We start with a 71-residue helical minibinder set against its target, a DUF4911 domain-containing protein from Veillonellaceae. Every complex here is modelled, and every binding outcome is a prediction drawn from those models rather than a measurement.

Here is the target: MTEDTRVYIEIPPEEVNYINRIIEGYEYLGVLTTLNAKRATCQINSTRDTRDTVIDVLTHLPDVKVKILSSREEALKD

And here is the starting design: SKKEFKKAIKFLAKEAEKRKSNDIKQLAYQMKRQLKKGKIDISSLKNYAKNVEEDYPKDAEIMFKVLNALQ

Folding the sequences together gives this model.
């Protein structure tokens, strides 16, 4: 049975490049793509093994407001 | 087998560069990680490919061709 192991986030638009650099800097975390450029929502493709680490890293960044979204549908909304 | 698994990793790394695909590159990384841990889990890799398929069906097709051949 296939599960959605992607992580959906909303971040301030000015932080997108910073967040992308963090994801790229950890070679095994995942792949970030932008879903809604105006809101600055993104999805991060990850595996069952790496999803929790992605969430942990992103939610413990100092001075960056990262909101975890519940679904791809929520991230795609205008 | 481990020999076929390693061949698959090398093939995917080349495909990732050819197609400039971050997701194929990521699949190859996760396969390398499984080898290092001594625990191969094709189901988890196929799950990743299925998630990729929604946005990048041709990349996912390559992933599934490789992963299906390993079982």

The binder sits on its second and third helices. From helix 2, Asn22, Asp23, Gln26, Tyr29, Gln30 and Arg33 lie along the target's Glu27 to Val31, a loop running into a strand. From helix 3, Tyr48 rests on the target's Asn45, Ser46 and Thr47, while Asn47, Lys50 and Asn51 meet the target's N-terminal segment. Further along that helix, Glu54 pairs with the target's Arg6 and Arg72, and Asp55 with its Gln43 and Arg72. Each trial modifies the best design so far, which we call the parent.

Trial 1 is Tyr56Arg, and after this change the predicted affinity is lower. Position 56 sits in a binder loop and only grazes the target's Thr33, as tyrosine or as arginine. Elsewhere, helix 2 gains hydrogen bonds to the target loop, while some packing on the target's Val31 and Ser46 disappears. These mixed shifts offer no clear explanation.

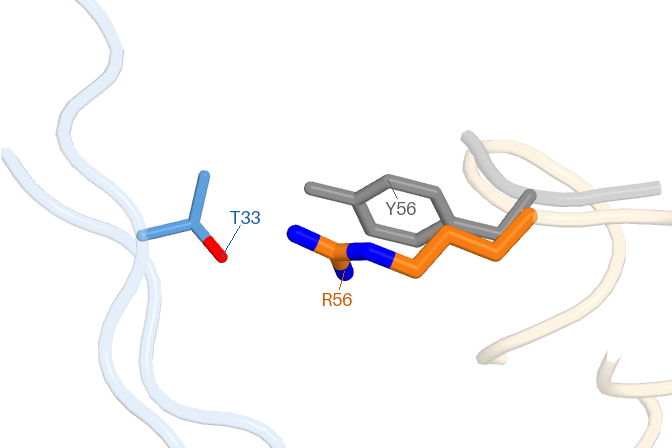
Tyr56Arg beside the target's Thr33, with the old side chain in gray, the new one in orange and the target in blue. Only one of the repeated predictions is pictured each time, with dashes for its possible hydrogen bonds; a bond that most other predictions lack is treated as absent in the text.

Now, when it comes to Gln26Leu in trial 2, modelled binding gets worse. The glutamine lies against the target's Gly30 and Val31 and hydrogen-bonds to the backbone of its Tyr28. Leucine keeps that packing and extends it to Tyr28, but has no polar group. Apparently the modest extra packing does not repay the lost bond.

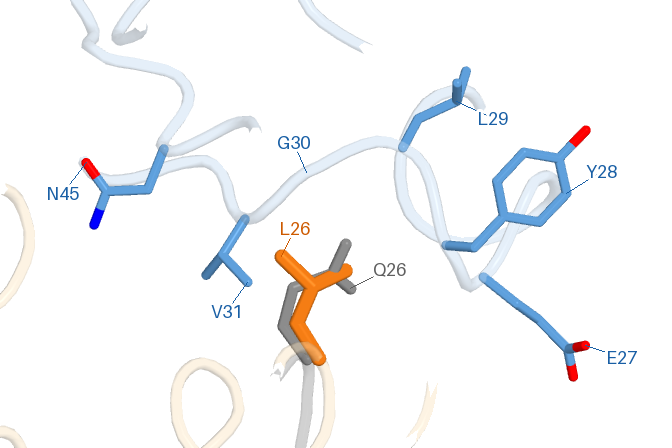
Gln26Leu with the target's Glu27 to Val31 and Asn45.

If the binder takes on Tyr29Glu, Glu54Phe and Asp55Ile, as in trial 3, its engagement will likely be severely impaired. The model cannot place this variant reliably. An acid replaces the ring that rested on the target's Glu27, and hydrophobic groups replace the acids serving its Arg6, Gln43 and Arg72. Repulsion and lost salt bridges are both plausible, but we cannot divide the blame.

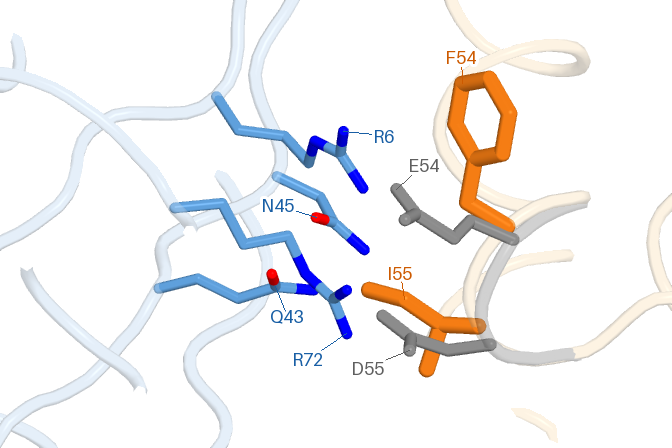
Glu54Phe and Asp55Ile, laid onto the parent's pose, with the target's Arg6, Gln43, Asn45 and Arg72.

The Glu54Ser variant of trial 4 is one to drop, as it is predicted to bind far worse. Glutamate forms salt bridges with the target's Arg6 and Arg72; serine manages a hydrogen bond to Arg6 and loses Arg72 altogether. This suggests that the arginine patch calls for charge and reach, which a short hydroxyl side chain cannot supply.

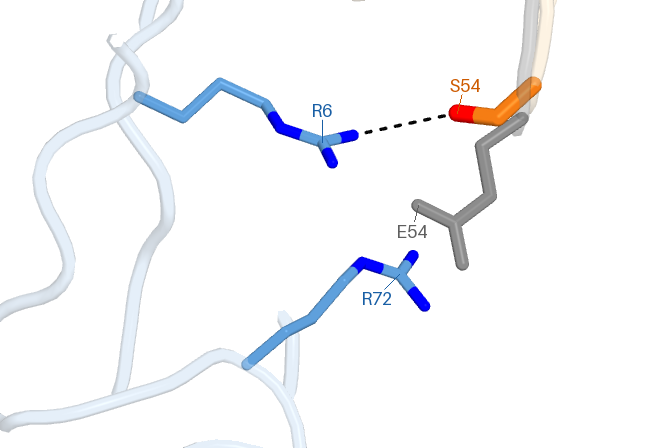
Glu54Ser with the target's Arg6 and Arg72.

For Asn51Thr, trial 5, the predicted binding outlook is strongly negative. The parent's asparagine hydrogen-bonds to the backbone of the target's Glu3 and Thr5 and to the Thr5 side chain, and also lies against its Arg6. With threonine, no dependable pose emerges. An amide both donates and accepts hydrogen bonds, and the shorter, branched threonine probably cannot reproduce that network.

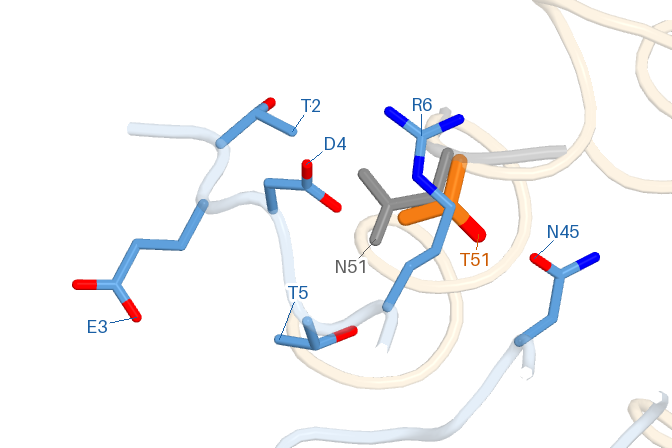
Asn51Thr, laid onto the parent's pose, with the target's Thr2 to Arg6 and Asn45.

In trial 6, Asp41Asn is likely a major setback. This binder loop residue only brushes the target's Arg48, and asparagine makes no consistent contact. Removing a negative charge near an arginine may matter, but so faint a contact does not explain so large a loss.

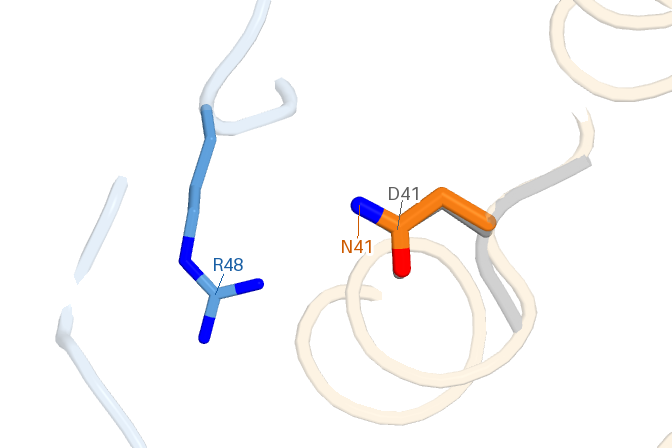
Asp41Asn with the target's Arg48.

After Arg33Ala, Asn47Leu and Asp55Tyr in trial 7, the computed affinity is much lower. The variant's placement is uncertain, so we can only consider what it gives up. Alanine removes the side chain resting on the target's Tyr28, leucine cannot hydrogen-bond to its Glu3 backbone, and tyrosine has no charge for its Arg72. Any of these could contribute.

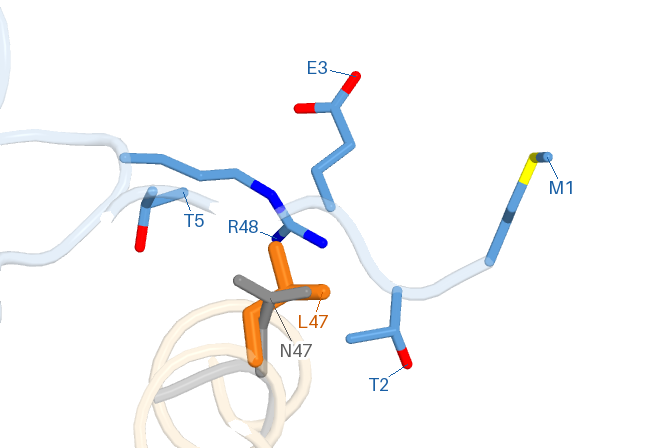
Asn47Leu, laid onto the parent's pose, near the target's Thr2, Glu3, Thr5 and Arg48.

When it comes to trial 8, with Asp23Glu, Asn47Gln and Tyr48Leu, predicted binding gets worse. The binder's Gln47 keeps the bond to the target's Glu3 backbone and adds a bond to its Thr5. But binder Glu23 loses the hydrogen bond to target Asn45, and Leu48 covers only the target's Thr47, where tyrosine spanned Asn45 to Thr47. The binder's Asn51 also lets go of Glu3. Together, the losses seem to outweigh the gains.

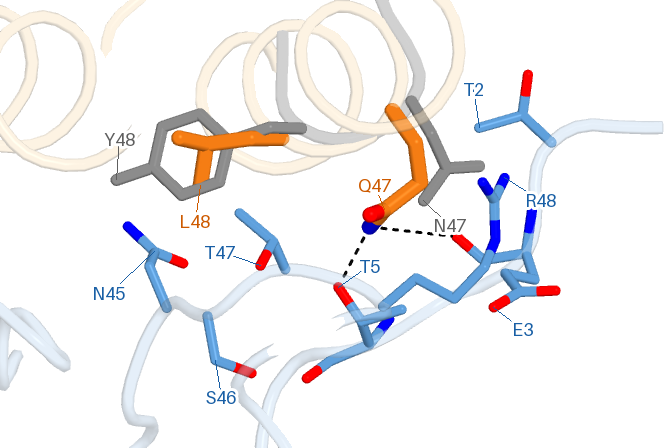
Asn47Gln and Tyr48Leu with the target's Thr2, Glu3, Thr5 and Asn45 to Arg48.

If the binder takes on Asn47Arg, in trial 9, its engagement will likely be greatly weakened. Asparagine fits against the target's Glu3 and Arg48, bonding to the Glu3 backbone, whereas arginine leaves the model without a convincing arrangement. A long, positive side chain may be hard to accommodate so near the target's own arginine.

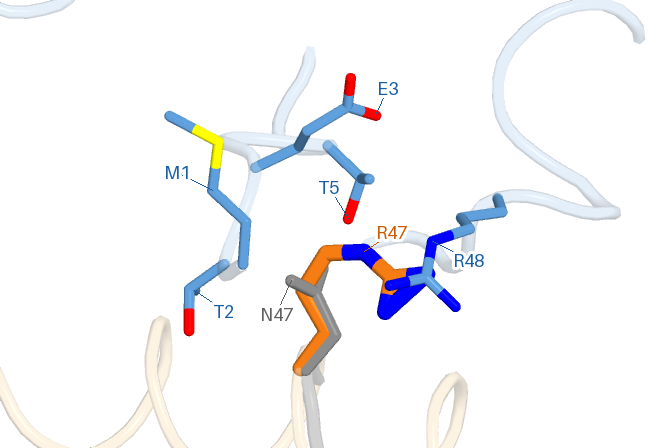
Asn47Arg, laid onto the parent's pose, with the target's Met1 to Glu3, Thr5 and Arg48.

Trial 10, the Glu54Lys variant, is one to discard, with far weaker binding expected. A positive charge replaces the acid that paired with the target's Arg6 and Arg72, and no reliable complex forms in the model. Taken with the serine result, this points to a need for negative charge at binder position 54.

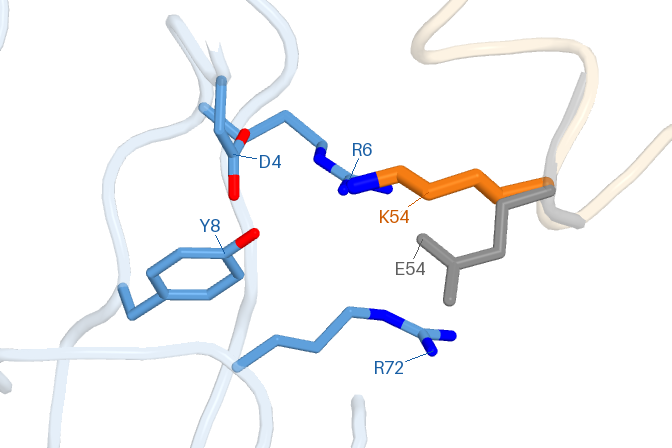
Glu54Lys, laid onto the parent's pose, with the target's Asp4, Arg6, Tyr8 and Arg72.

For Gln26Thr in trial 11, the computed outlook is very poor. There is no trustworthy pose from which to read new contacts. Threonine is probably too short either to bond to the target's Tyr28 backbone, as glutamine does, or to compensate by covering its Gly30 and Val31. Branching next to the backbone also tends to suit helices poorly.

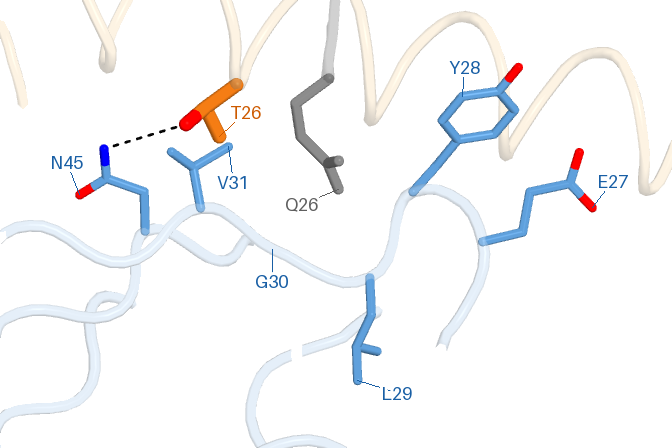
Gln26Thr with the target's Glu27 to Val31 and Asn45.

Asn51Arg, trial 12, is likely a large step backward. The binder adopts a different pose, in which the arginine lies against the target's Arg21 and pairs with its Glu24, in place of asparagine's bonds to the N-terminal segment. A new salt bridge can therefore come with a poorer design. As with threonine, the inference is that the original site depends on a compact amide.

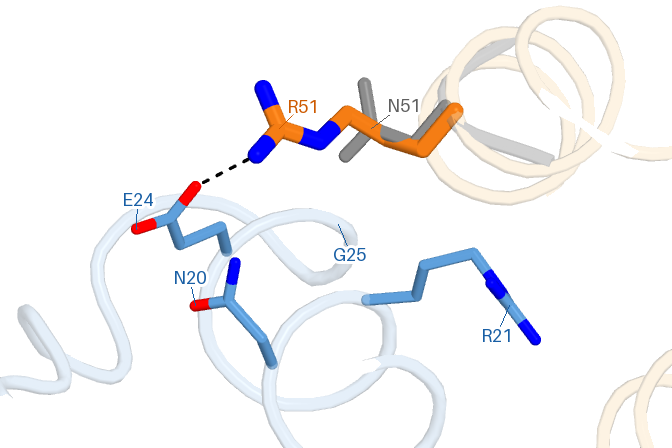
Asn51Arg, with the parent laid onto the new pose, near the target's Asn20, Arg21, Glu24 and Gly25.

After Gln26Ile, Ser43Pro and Ser44Asn in trial 13, the predicted affinity is far lower. Isoleucine still touches the target's Gly30 and Val31 but loses the bond to its Tyr28. Early in helix 3, proline skims the target's Arg48 just as serine did, while asparagine gains hydrogen bonds to the target's Arg48 backbone and Asp49. The cost may lie with the isoleucine or with proline's constraint on the backbone; this trial cannot separate them.

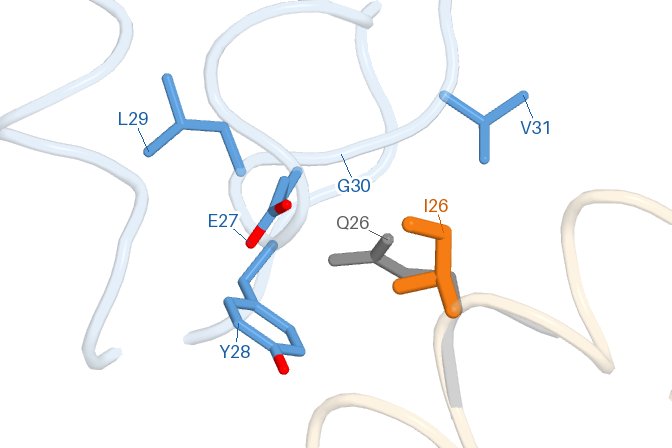
Gln26Ile with the target's Glu27 to Val31.

Now, with Gln26Phe in trial 14, modelled binding gets better. Phenylalanine gives up the backbone hydrogen bond, but its ring spreads across the target's Tyr28, Leu29, Gly30, Val31 and Thr47. That broad contact plausibly repays the loss in a way the smaller leucine, threonine and isoleucine cannot. The gain comes even though the binder's Asp23 and Gln30 lose some packing and its Asp41 now sits near the like-charged target Asp49. We carry Phe26 forward, and this variant replaces the starting design as the parent.

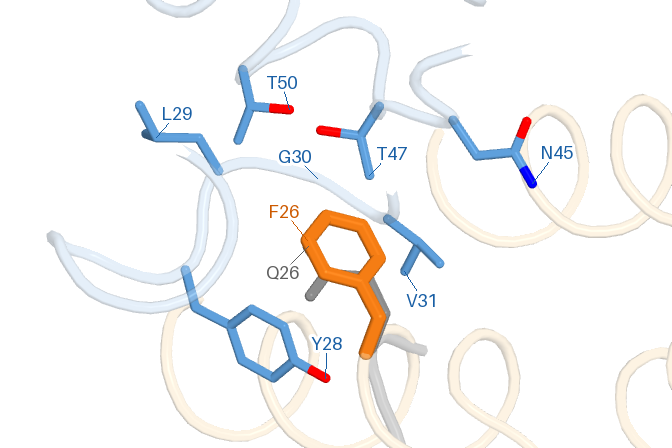
Gln26Phe with the target's Tyr28 to Val31, Asn45, Thr47 and Thr50.

If this parent takes on Ser44Gly, in trial 15, its engagement will likely be badly impaired. Serine lightly touches the target's Thr47, Arg48 and Asp49. With glycine the binder sits differently, and the residue grazes the target's Gly25 to Glu27 instead. Such light contacts explain little, though glycine's flexibility may unsettle the start of helix 3.

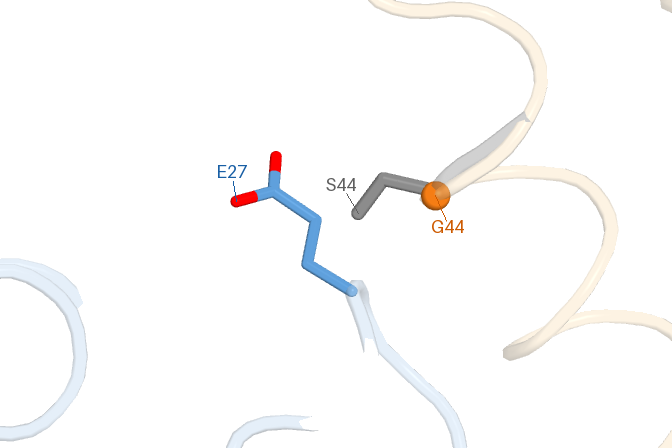
Ser44Gly, with the parent laid onto the new pose, near the target's Glu27.

The Gln30Asp variant of trial 16 brings no real gain or loss in predicted binding. The shorter aspartate loses glutamine's hydrogen bond to the target's Tyr28 backbone and just reaches its Thr47. Meanwhile the binder's Arg33 picks up a bond to that backbone, and its Asp23 again rests on target Val31, which may compensate. The parent keeps Gln30.

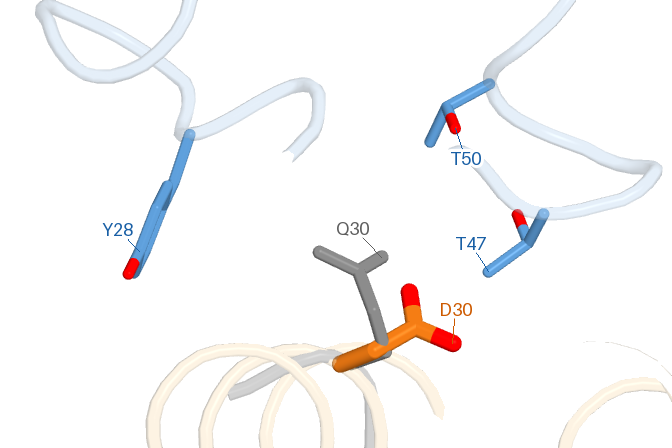
Gln30Asp with the target's Tyr28, Thr47 and Thr50.

For Asn22Arg, trial 17, the predicted outlook is sharply negative. Asparagine lies against the target's Val31. The arginine variant takes another pose, where it forms salt bridges with the target's Glu15 and Asp63 and leans on its Tyr18. Perhaps the long, charged side chain fits poorly at the original site, and the new pairings cannot replace that interface.

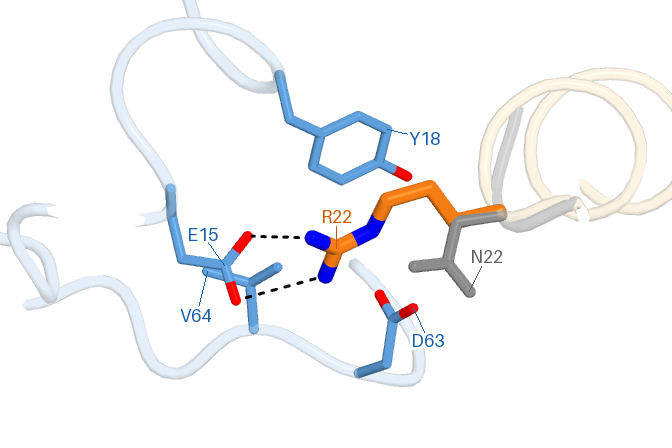
Asn22Arg, with the parent laid onto the new pose, near the target's Glu15, Tyr18, Asp63 and Val64.

In trial 18, the combination of Ser44Asp, Lys46Leu and Phe64Leu is likely an improvement. Where serine made only glancing contact, aspartate settles against the target's Thr47 and Arg48, hydrogen-bonds to the backbone of its Arg48 and Asp49, and forms a salt bridge with Arg48. A carboxylate is well suited to backbone amides beside a positive side chain. The binder's Lys37 now pairs with target Asp49 and its Asp41 no longer crowds that acid, though its Asn51 loses the bond to the target's Thr5 backbone.

Neither Leu46 in helix 3 nor Leu64 in helix 4 touches the target steadily, and nor did the residues they replace. Asp44 is thus the most visible explanation, but the leucines could act through the binder's fold, and no variant isolates any of them. All three changes are carried forward.

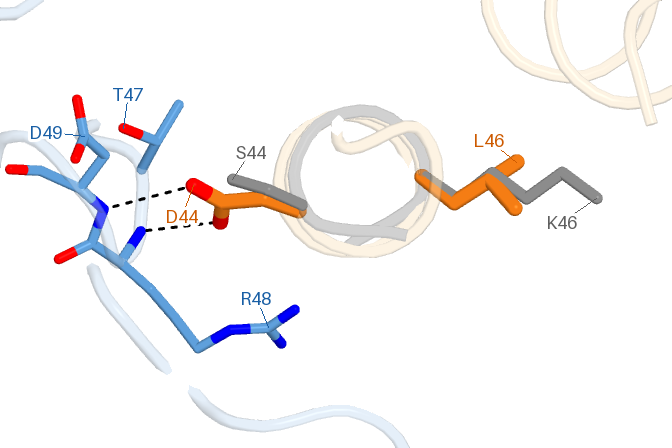
Ser44Asp and Lys46Leu with the target's Thr47, Arg48 and Asp49.

The best design overall therefore carries Gln26Phe, Ser44Asp, Lys46Leu and Phe64Leu. It is predicted to bind better than the starting design, and its interface is modelled with confidence.

Here is its sequence: SKKEFKKAIKFLAKEAEKRKSNDIKFLAYQMKRQLKKGKIDISDLLNYAKNVEEDYPKDAEIMLKVLNALQ

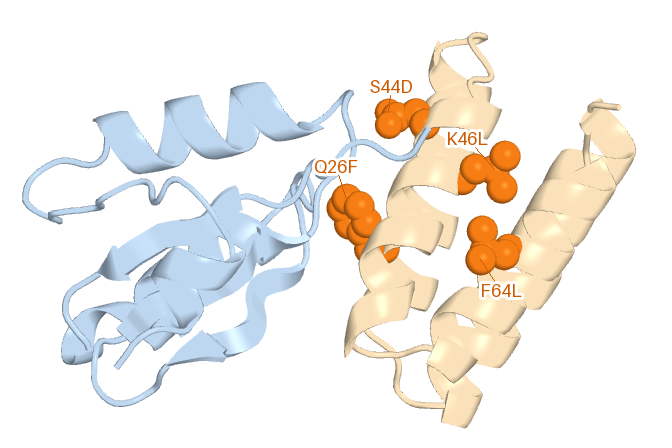
The whole final complex, with the target in pale blue, the binder in pale orange and the side chains that differ from the start as orange spheres.

So what does this target want? On binder helix 2, the predictions favor a broad aromatic side chain at position 26, covering the target's Tyr28 to Val31 and Thr47. On helix 3, they favor compact amides at 47 and 51 for the target's N-terminal backbone, and an acid at 54 for its Arg6 and Arg72. With less certainty, because these positions changed alongside others, they support aspartate at 44 for the target's Arg48, tyrosine at 48 across its Asn45 to Thr47, and aspartates at 23 and 55. Binder position 30 accepts either glutamine or aspartate.

The same predictions argue against smaller aliphatic or branched residues at binder position 26, arginine at 22, 47, 51 or 56, glycine at 44, and removing the negative charge at 41 or 54. They favor adding contact within the existing pose, while keeping helix 3 paired with the target's N-terminal segment and its arginines.